Student: A histidine sits on the target helix that faces the binder, with two isoleucines and a phenylalanine farther along. How does this 92-residue minibinder meet that surface of an SMI1/KNR4 family protein from Gammaproteobacteria?

The target sequence is: MHMSTWKPITKSHLEGIIEISEFEMSSRAKIVWQKIKLPELQKWELSPLGDEGGGFWVVAIYGNCCLYFNDIEGGFNESTFTCWGEIDEYLSNQSELHHFVESVFINRG

The starting binder is: MKKLERRQLKKLIRALAKEFNTAEKFANIREELEAKYEGTPISAFLAEVVGISIEEFGKLMKEAIEKVGFTDDDLKDEDAFVAEVMKLVDEQ

Predicted structure:
Amino acid sequence: MHMSTWKPITKSHLEGIIEISEFEMSSRAKIVWQKIKLPELQKWELSPLGDEGGGFWVVAIYGNCCLYFNDIEGGFNESTFTCWGEIDEYLSNQSELHHFVESVFINRG
Amino acid sequence: MKKLERRQLKKLIRALAKEFNTAEKFANIREELEAKYEGTPISAFLAEVVGISIEEFGKLMKEAIEKVGFTDDDLKDEDAFVAEVMKLVDEQ
């Protein structure tokens, strides 16, 4: 087995990224964000690529969708979920948090 | 520091440069950063990712602005400021 130098992102590190991203949110986006964000970040399973890090951090849930941070590729991604605690789809977008939050209210607006 | 972390640090510096964008505002930046961010996820990010305190980060921002300077009391060259702070961080 080849040991990687990669480490999963810590909760506190991701919380910092989230706070930095909040600087970029409009007033309306901040309102939406407060409604969809999890009160505590949760690490959900997504095999096989999530296995090395013990899953990926889910930061928000809305409807049957979760927003998670792909700490392998460095970006926020949206997926459906069927079972609580399991992400349905691996995605590797390097997207910013505020873009997803803004897309939620723009698409519903 | 990884590419992701470097990108996030640059975003933080740019956001702060927009907030403290005049010589008057920047004069109190060290005190303001400590008051606003000590004990927050941003200070934890700096400690974990960079290995510096919010106090040390404020000192680096003051050092950077002395090199970049203001034009008509405004920070005009945001890119140069971000680059200079990153340079000082890399020297830590």

Tutor: The structures here are all modeled, so every effect on binding is a prediction rather than a measurement. The binder's first and third helices lie against the target's H13, I17, I20 and F23, and its second helix adds a contact with F23. The first helix also reaches the target's F69, G74 and E96. Each variant is compared with its parent, the best design up to that point.

Student: What does F20Y+D74G+V89I do to the starting design?

Tutor: It is predicted to be damaging, so the parent stays. Binder positions 20 and 74 lie in loops and 89 in the fifth helix, none in steady contact with the target. The variant cannot be placed reliably, and the contacts do not explain why.

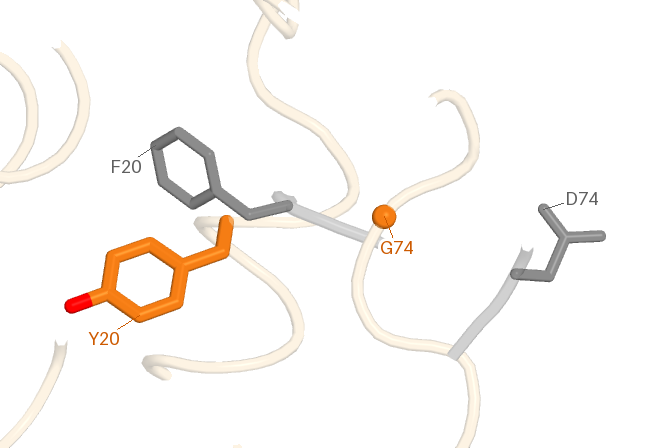
F20Y+D74G is overlaid on the parent's pose, with old side chains gray and new ones orange; target residues, blue in other close-ups, are too distant to draw. Only one of the repeated predictions is pictured each time, with dashes for its possible hydrogen bonds; the discussion ignores those that don't recur across predictions.

Student: And Y37M, in the second helix?

Tutor: By the model, that variant is less likely to bind. The parent's Y37 rests against the target's F23, while methionine leaves the binding arrangement uncertain. A flexible side chain may be a poor substitute for one aromatic ring meeting another.

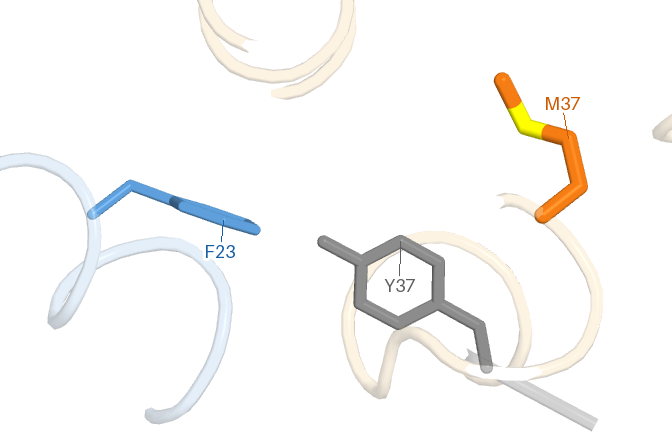
Y37M is overlaid on the parent's pose beside the target's F23.

Student: What about Q8V in the first helix?

Tutor: It is predicted to be strongly advantageous and becomes the parent. Glutamine touches the target's I17, whereas valine meets both I17 and I20, and a nonpolar side chain plausibly suits these isoleucines better than an amide. The binder's E5 also gains a hydrogen bond to target H13, and its I42 now reaches target I20.

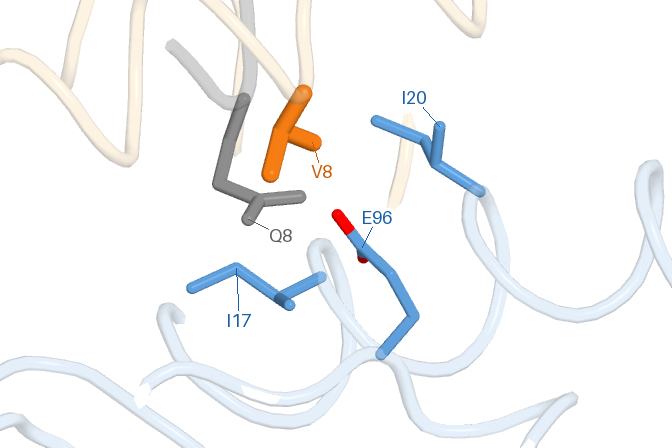
Q8V is shown with the target's I17, I20 and E96.

Student: With V8 in place, how does L4F+A47E+E48R fare?

Tutor: The combination is computed to be favorable, and all three mutations carry forward. In the first helix, F4 keeps leucine's contacts with the target's F69 and G74 and adds I9 and I17, perhaps filling that hydrophobic patch more fully. In the third, R48 still lies against target H13 and adds a hydrogen bond to S12, while position 47 has no steady partner before or after. No single mutation can take the credit.

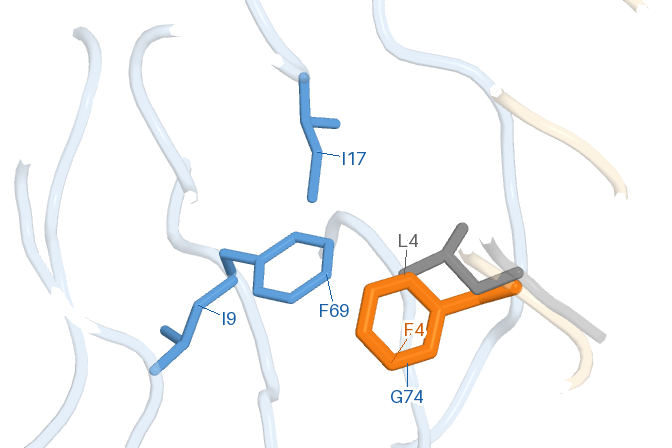
L4F is shown among the target's I9, I17, F69 and G74.

Student: What happens with F4N+K11R?

Tutor: It is much less likely to bind, by the model, and has no dependable pose. The parent's F4 sits in the hydrophobic patch, and its K11 forms salt bridges with the target's E24 and E96. Arginine preserves the charge, so replacing the ring with polar asparagine is a natural suspect, but either mutation could contribute.

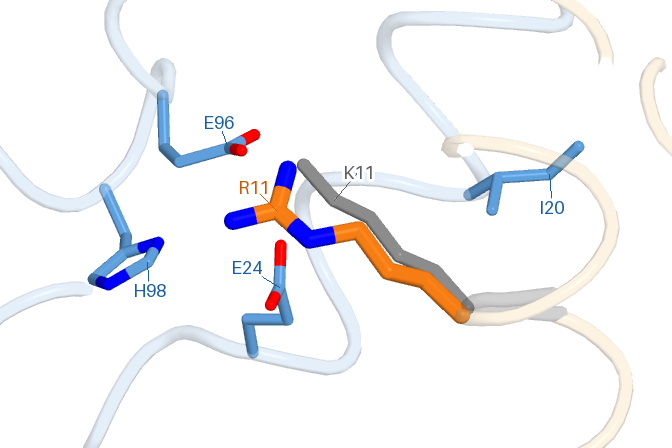
K11R is overlaid on the parent's pose near the target's I20, E24, E96 and H98.

Student: And F45V alone, in the third helix?

Tutor: That is predicted to be severely damaging. Phenylalanine spans the target's H13, I17 and I20; valine touches H13, G16 and I20 but misses I17. Binder E5 also loses target H13, and binder Y37 loses target F23, suggesting that the large ring helps seat the whole interface.

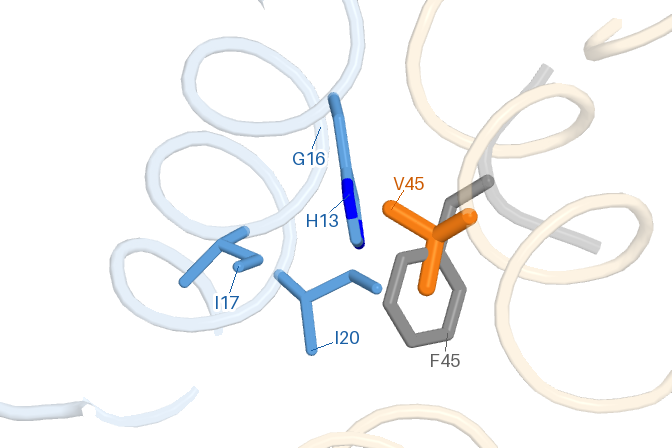
F45V is shown with the target's H13, G16, I17 and I20.

Student: How about A15L+F45S+R48H?

Tutor: It is computed to be highly unfavorable. S45 hydrogen-bonds to the target's H13 but gives up I17 and I20. In the first helix, L15 only grazes the target's I20 and F23, where alanine sits against F23. H48 hydrogen-bonds to the target's T10 and S12. Polar contacts apparently cannot replace the lost packing, which fits F45V, though the three effects are entangled.

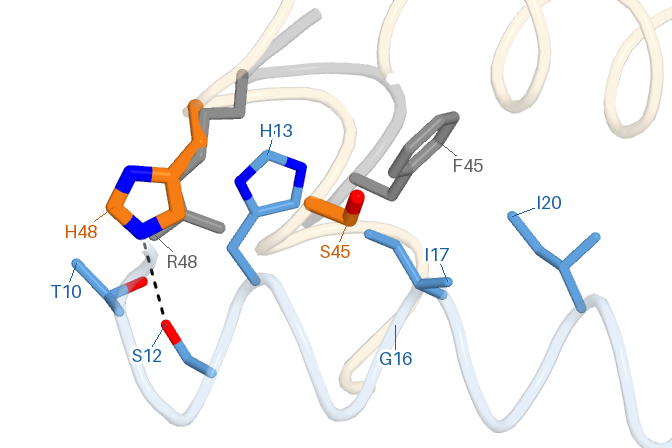
F45S+R48H is shown with the target's T10, S12, H13, G16, I17 and I20.

Student: What does E5D+A15I do?

Tutor: The model makes this pair far less likely to bind. In the first helix, D5 keeps the hydrogen bond to target H13 without glutamate's packing, and I15 still touches target F23. Although some contacts appear elsewhere, binder K11 loses its salt bridge to target E24. Extra bulk at 15 may shift the helix, but this variant does not isolate it.

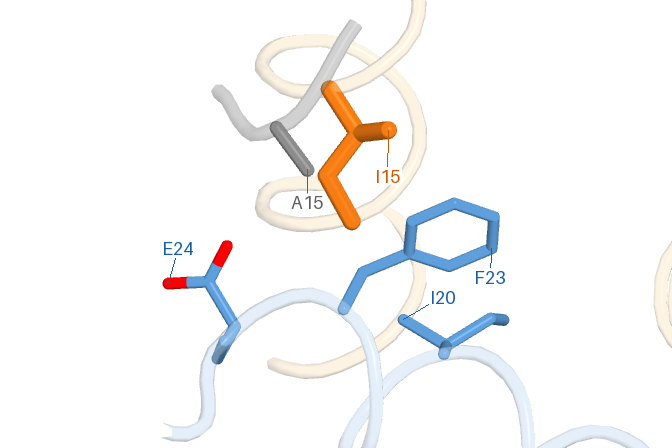
A15I is shown beside the target's I20, F23 and E24.

Student: What about K11T by itself?

Tutor: It is predicted to be damaging. Threonine touches the target's I20, E24 and H98 and hydrogen-bonds to E96, but cannot make lysine's salt bridges. Binder K18 picks up target E24, while binder R7 loses its bridge to target E96. A long, positive side chain seems better suited to sitting between the two glutamates.

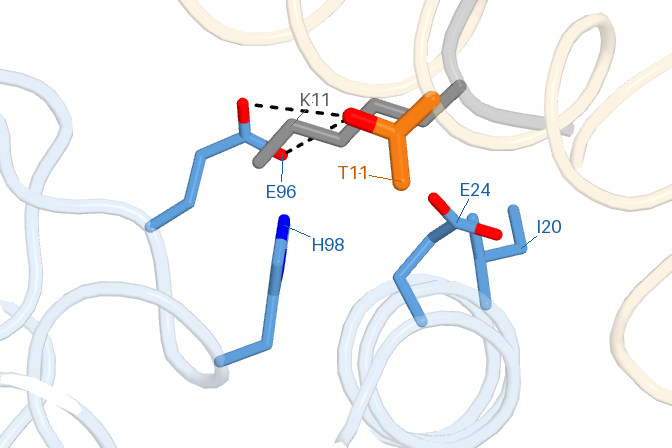
K11T is shown with the target's I20, E24, E96 and H98.

Student: And R7K+K11R+R48E?

Tutor: Together they are computed to be very unfavorable. The binder's K7 scarcely reaches target E96, with which R7 forms a salt bridge. R11 bridges to that glutamate but loses target E24, and E48 loses the hydrogen bond to target S12. Side-chain shape may matter as well as charge at 7 and 11, although the reversal at 48 clouds that reading.

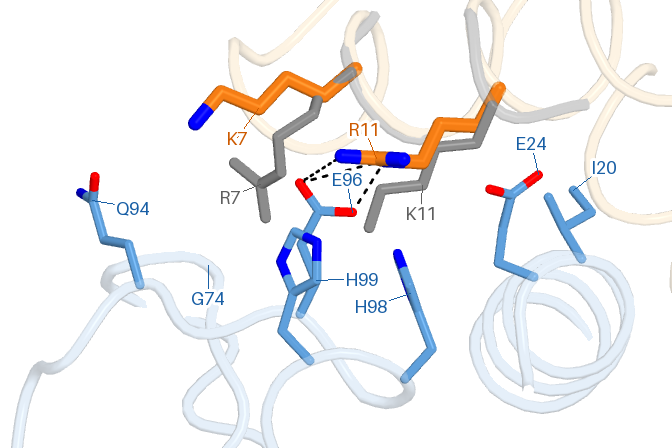
R7K+K11R is shown with the target's I20, E24, G74, Q94, E96, H98 and H99.

Student: How does F4Y+R48W compare?

Tutor: Binding is much less likely, by the model. Y4 keeps the target's I17, F69 and G74 but loses I9, possibly because its hydroxyl fits the patch poorly. W48 lies against the target's T10 and H13 without arginine's hydrogen bond to S12. Binder E5 also loses its hydrogen bond to target H13. Either mutation could be responsible.

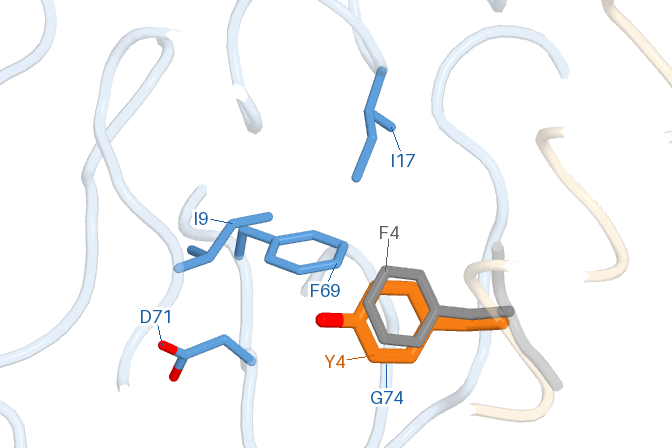
F4Y is shown with the target's I9, I17, F69, D71 and G74.

Student: What about K11S+R48E?

Tutor: This pair is predicted to be strongly damaging. Serine only brushes the target's I20, E24 and E96, so lysine's salt bridges disappear. E48 stays against target H13 but no longer bonds to S12. Both mutations make the binder more negative, which probably suits this glutamate-rich surface poorly.

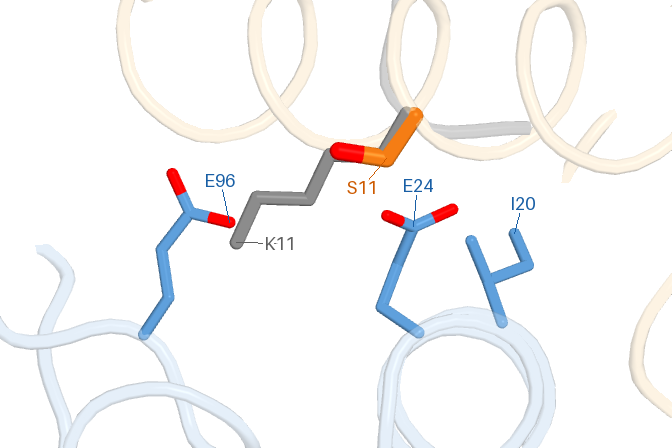
K11S is shown near the target's I20, E24 and E96.

Student: And F4T+P41N?

Tutor: It is computed to be highly unfavorable, with no trustworthy placement on the target. The parent's P41, in the third helix, rests on the target's E15 and E19. Asparagine may disturb that fit, and threonine is probably too small to cover the patch beneath binder F4, but their effects cannot be separated.

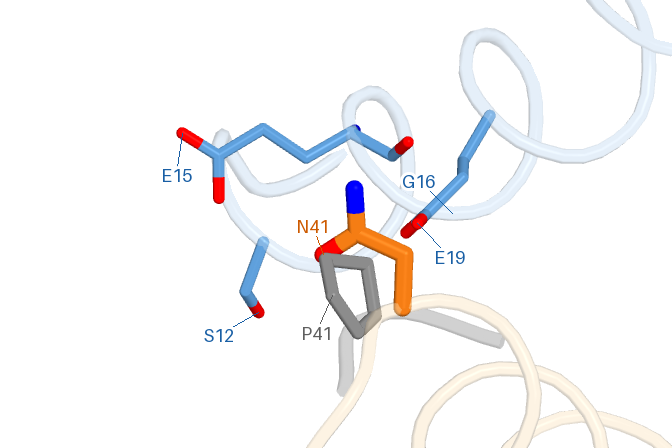
P41N is overlaid on the parent's pose with the target's S12, E15, G16 and E19.

Student: What comes of E5V+K11E?

Tutor: That variant is far less likely to bind, by the model, and its pose is unresolved. Valine's side chain cannot make E5's hydrogen bond to target H13, and E11 would put a negative charge between the target's E24 and E96. Both are plausible costs.

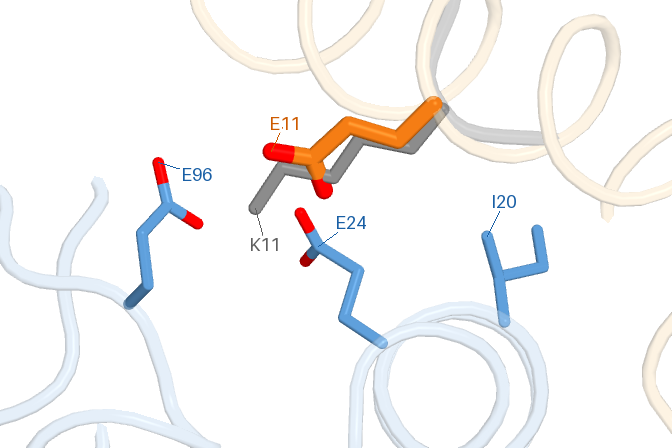
K11E is overlaid on the parent's pose near the target's I20, E24 and E96.

Student: What about Y37E?

Tutor: It is predicted to be severely damaging. Tyrosine's contact with target F23 disappears, and glutamate finds no steady partner. Taken with Y37M, this suggests that F23 prefers an aromatic neighbor.

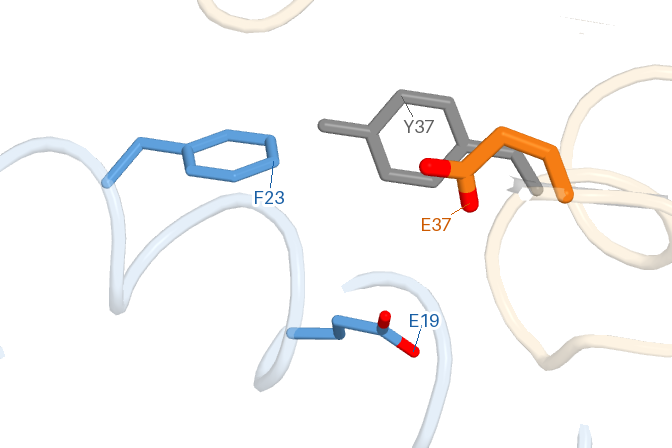
Y37E is shown with the target's E19 and F23.

Student: And E5D+V8Y?

Tutor: This pair is predicted to be advantageous and becomes the parent. Like valine, Y8 lies against the target's I17 and I20, while D5 retains the hydrogen bond to target H13. Packing between position 5 and that histidine is lost, as is binder I42's contact with target I20, so the contacts alone do not explain the gain. The ring may cover the isoleucines more fully. E5D also appears in the unfavorable pairing with A15I, which makes I15 the likelier problem there.

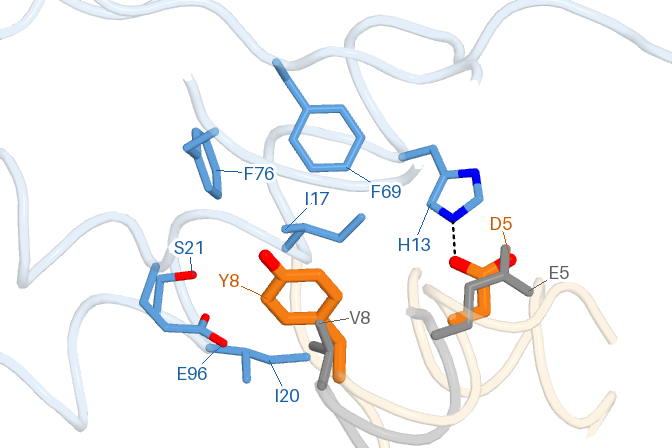
E5D+V8Y is shown with the target's H13, I17, I20, S21, F69, F76 and E96.

Student: From that parent, what does Y8T+A15M do?

Tutor: It is computed to be very unfavorable, and no reliable pose emerges. Threonine offers the target's I17 and I20 less nonpolar surface than tyrosine, while methionine may crowd target F23 where alanine fits. Either could account for the result.

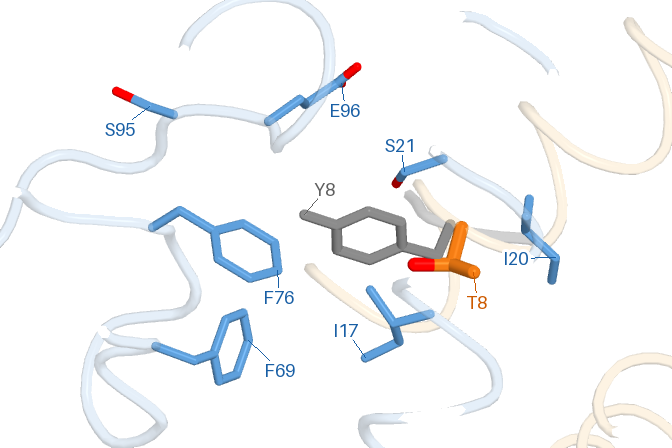
Y8T is shown with the target's I17, I20, S21, F69, F76, S95 and E96.

Student: How about K2E, in the binder's opening loop?

Tutor: It is predicted to be tolerated, with essentially no change, so the parent is kept. The binder loses K2's hydrogen bond to the backbone of target K7, and E2 has no steady contact. Binder R48's bond to target S12 also goes, suggesting that neither bond is essential here.

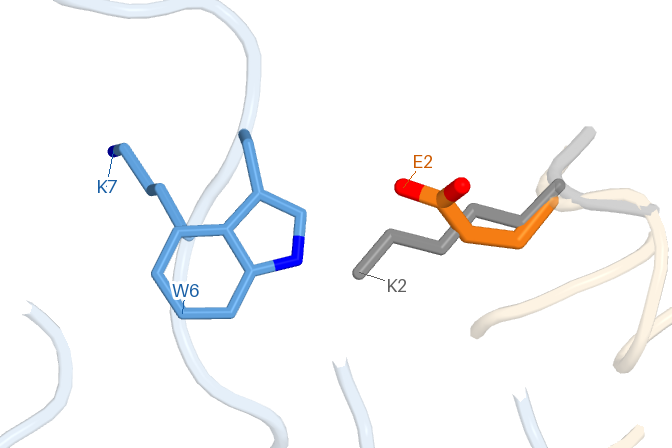
K2E is shown beside the target's W6 and K7.

Student: Which design comes out best overall?

Tutor: The one carrying L4F+E5D+Q8Y+A47E+E48R relative to the start. By the model, it is far more likely to bind than the starting design, and its interface is predicted with confidence.

Its sequence is: MKKFDRRYLKKLIRALAKEFNTAEKFANIREELEAKYEGTPISAFLERVVGISIEEFGKLMKEAIEKVGFTDDDLKDEDAFVAEVMKLVDEQ

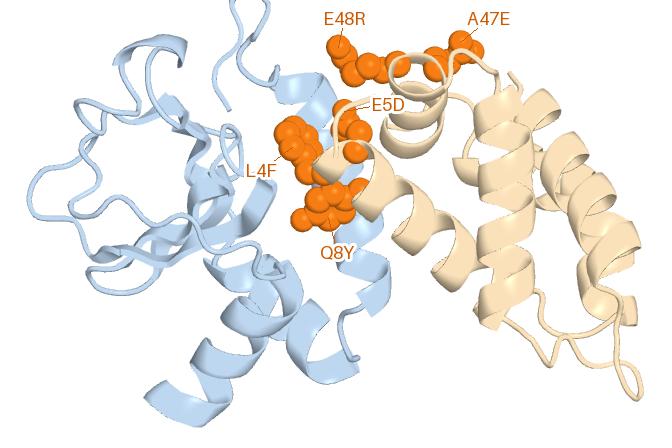
The whole final complex is shown with the target pale blue, the binder pale orange and the side chains that differ from the start as orange spheres.

Student: So what does this target want from a binder?

Tutor: The predictions favor broad hydrophobic coverage. Binder F4 covers the target's I9, I17, F69 and G74; tyrosine or valine at 8 meets its I17 and I20; F45 spans its H13, I17 and I20; and Y37 meets its F23. The binder's L12, A15, P41 and I42 complete that surface. Single mutations support the roles of 8, 37 and 45, while the case for F4 rests on combinations.

Around the edges, the predictions favor lysine at binder position 11, between the target's E24 and E96. With less direct evidence, they also favor arginine at 7 for target E96, an acidic hydrogen-bond acceptor at 5 for target H13, and arginine at 48 beside the target's T10, S12 and H13.

They argue against removing the rings at binder positions 37 and 45 or the positive charge at 11. Small polar residues at 4 and larger side chains at 15 also look best avoided, though these appear only alongside other mutations.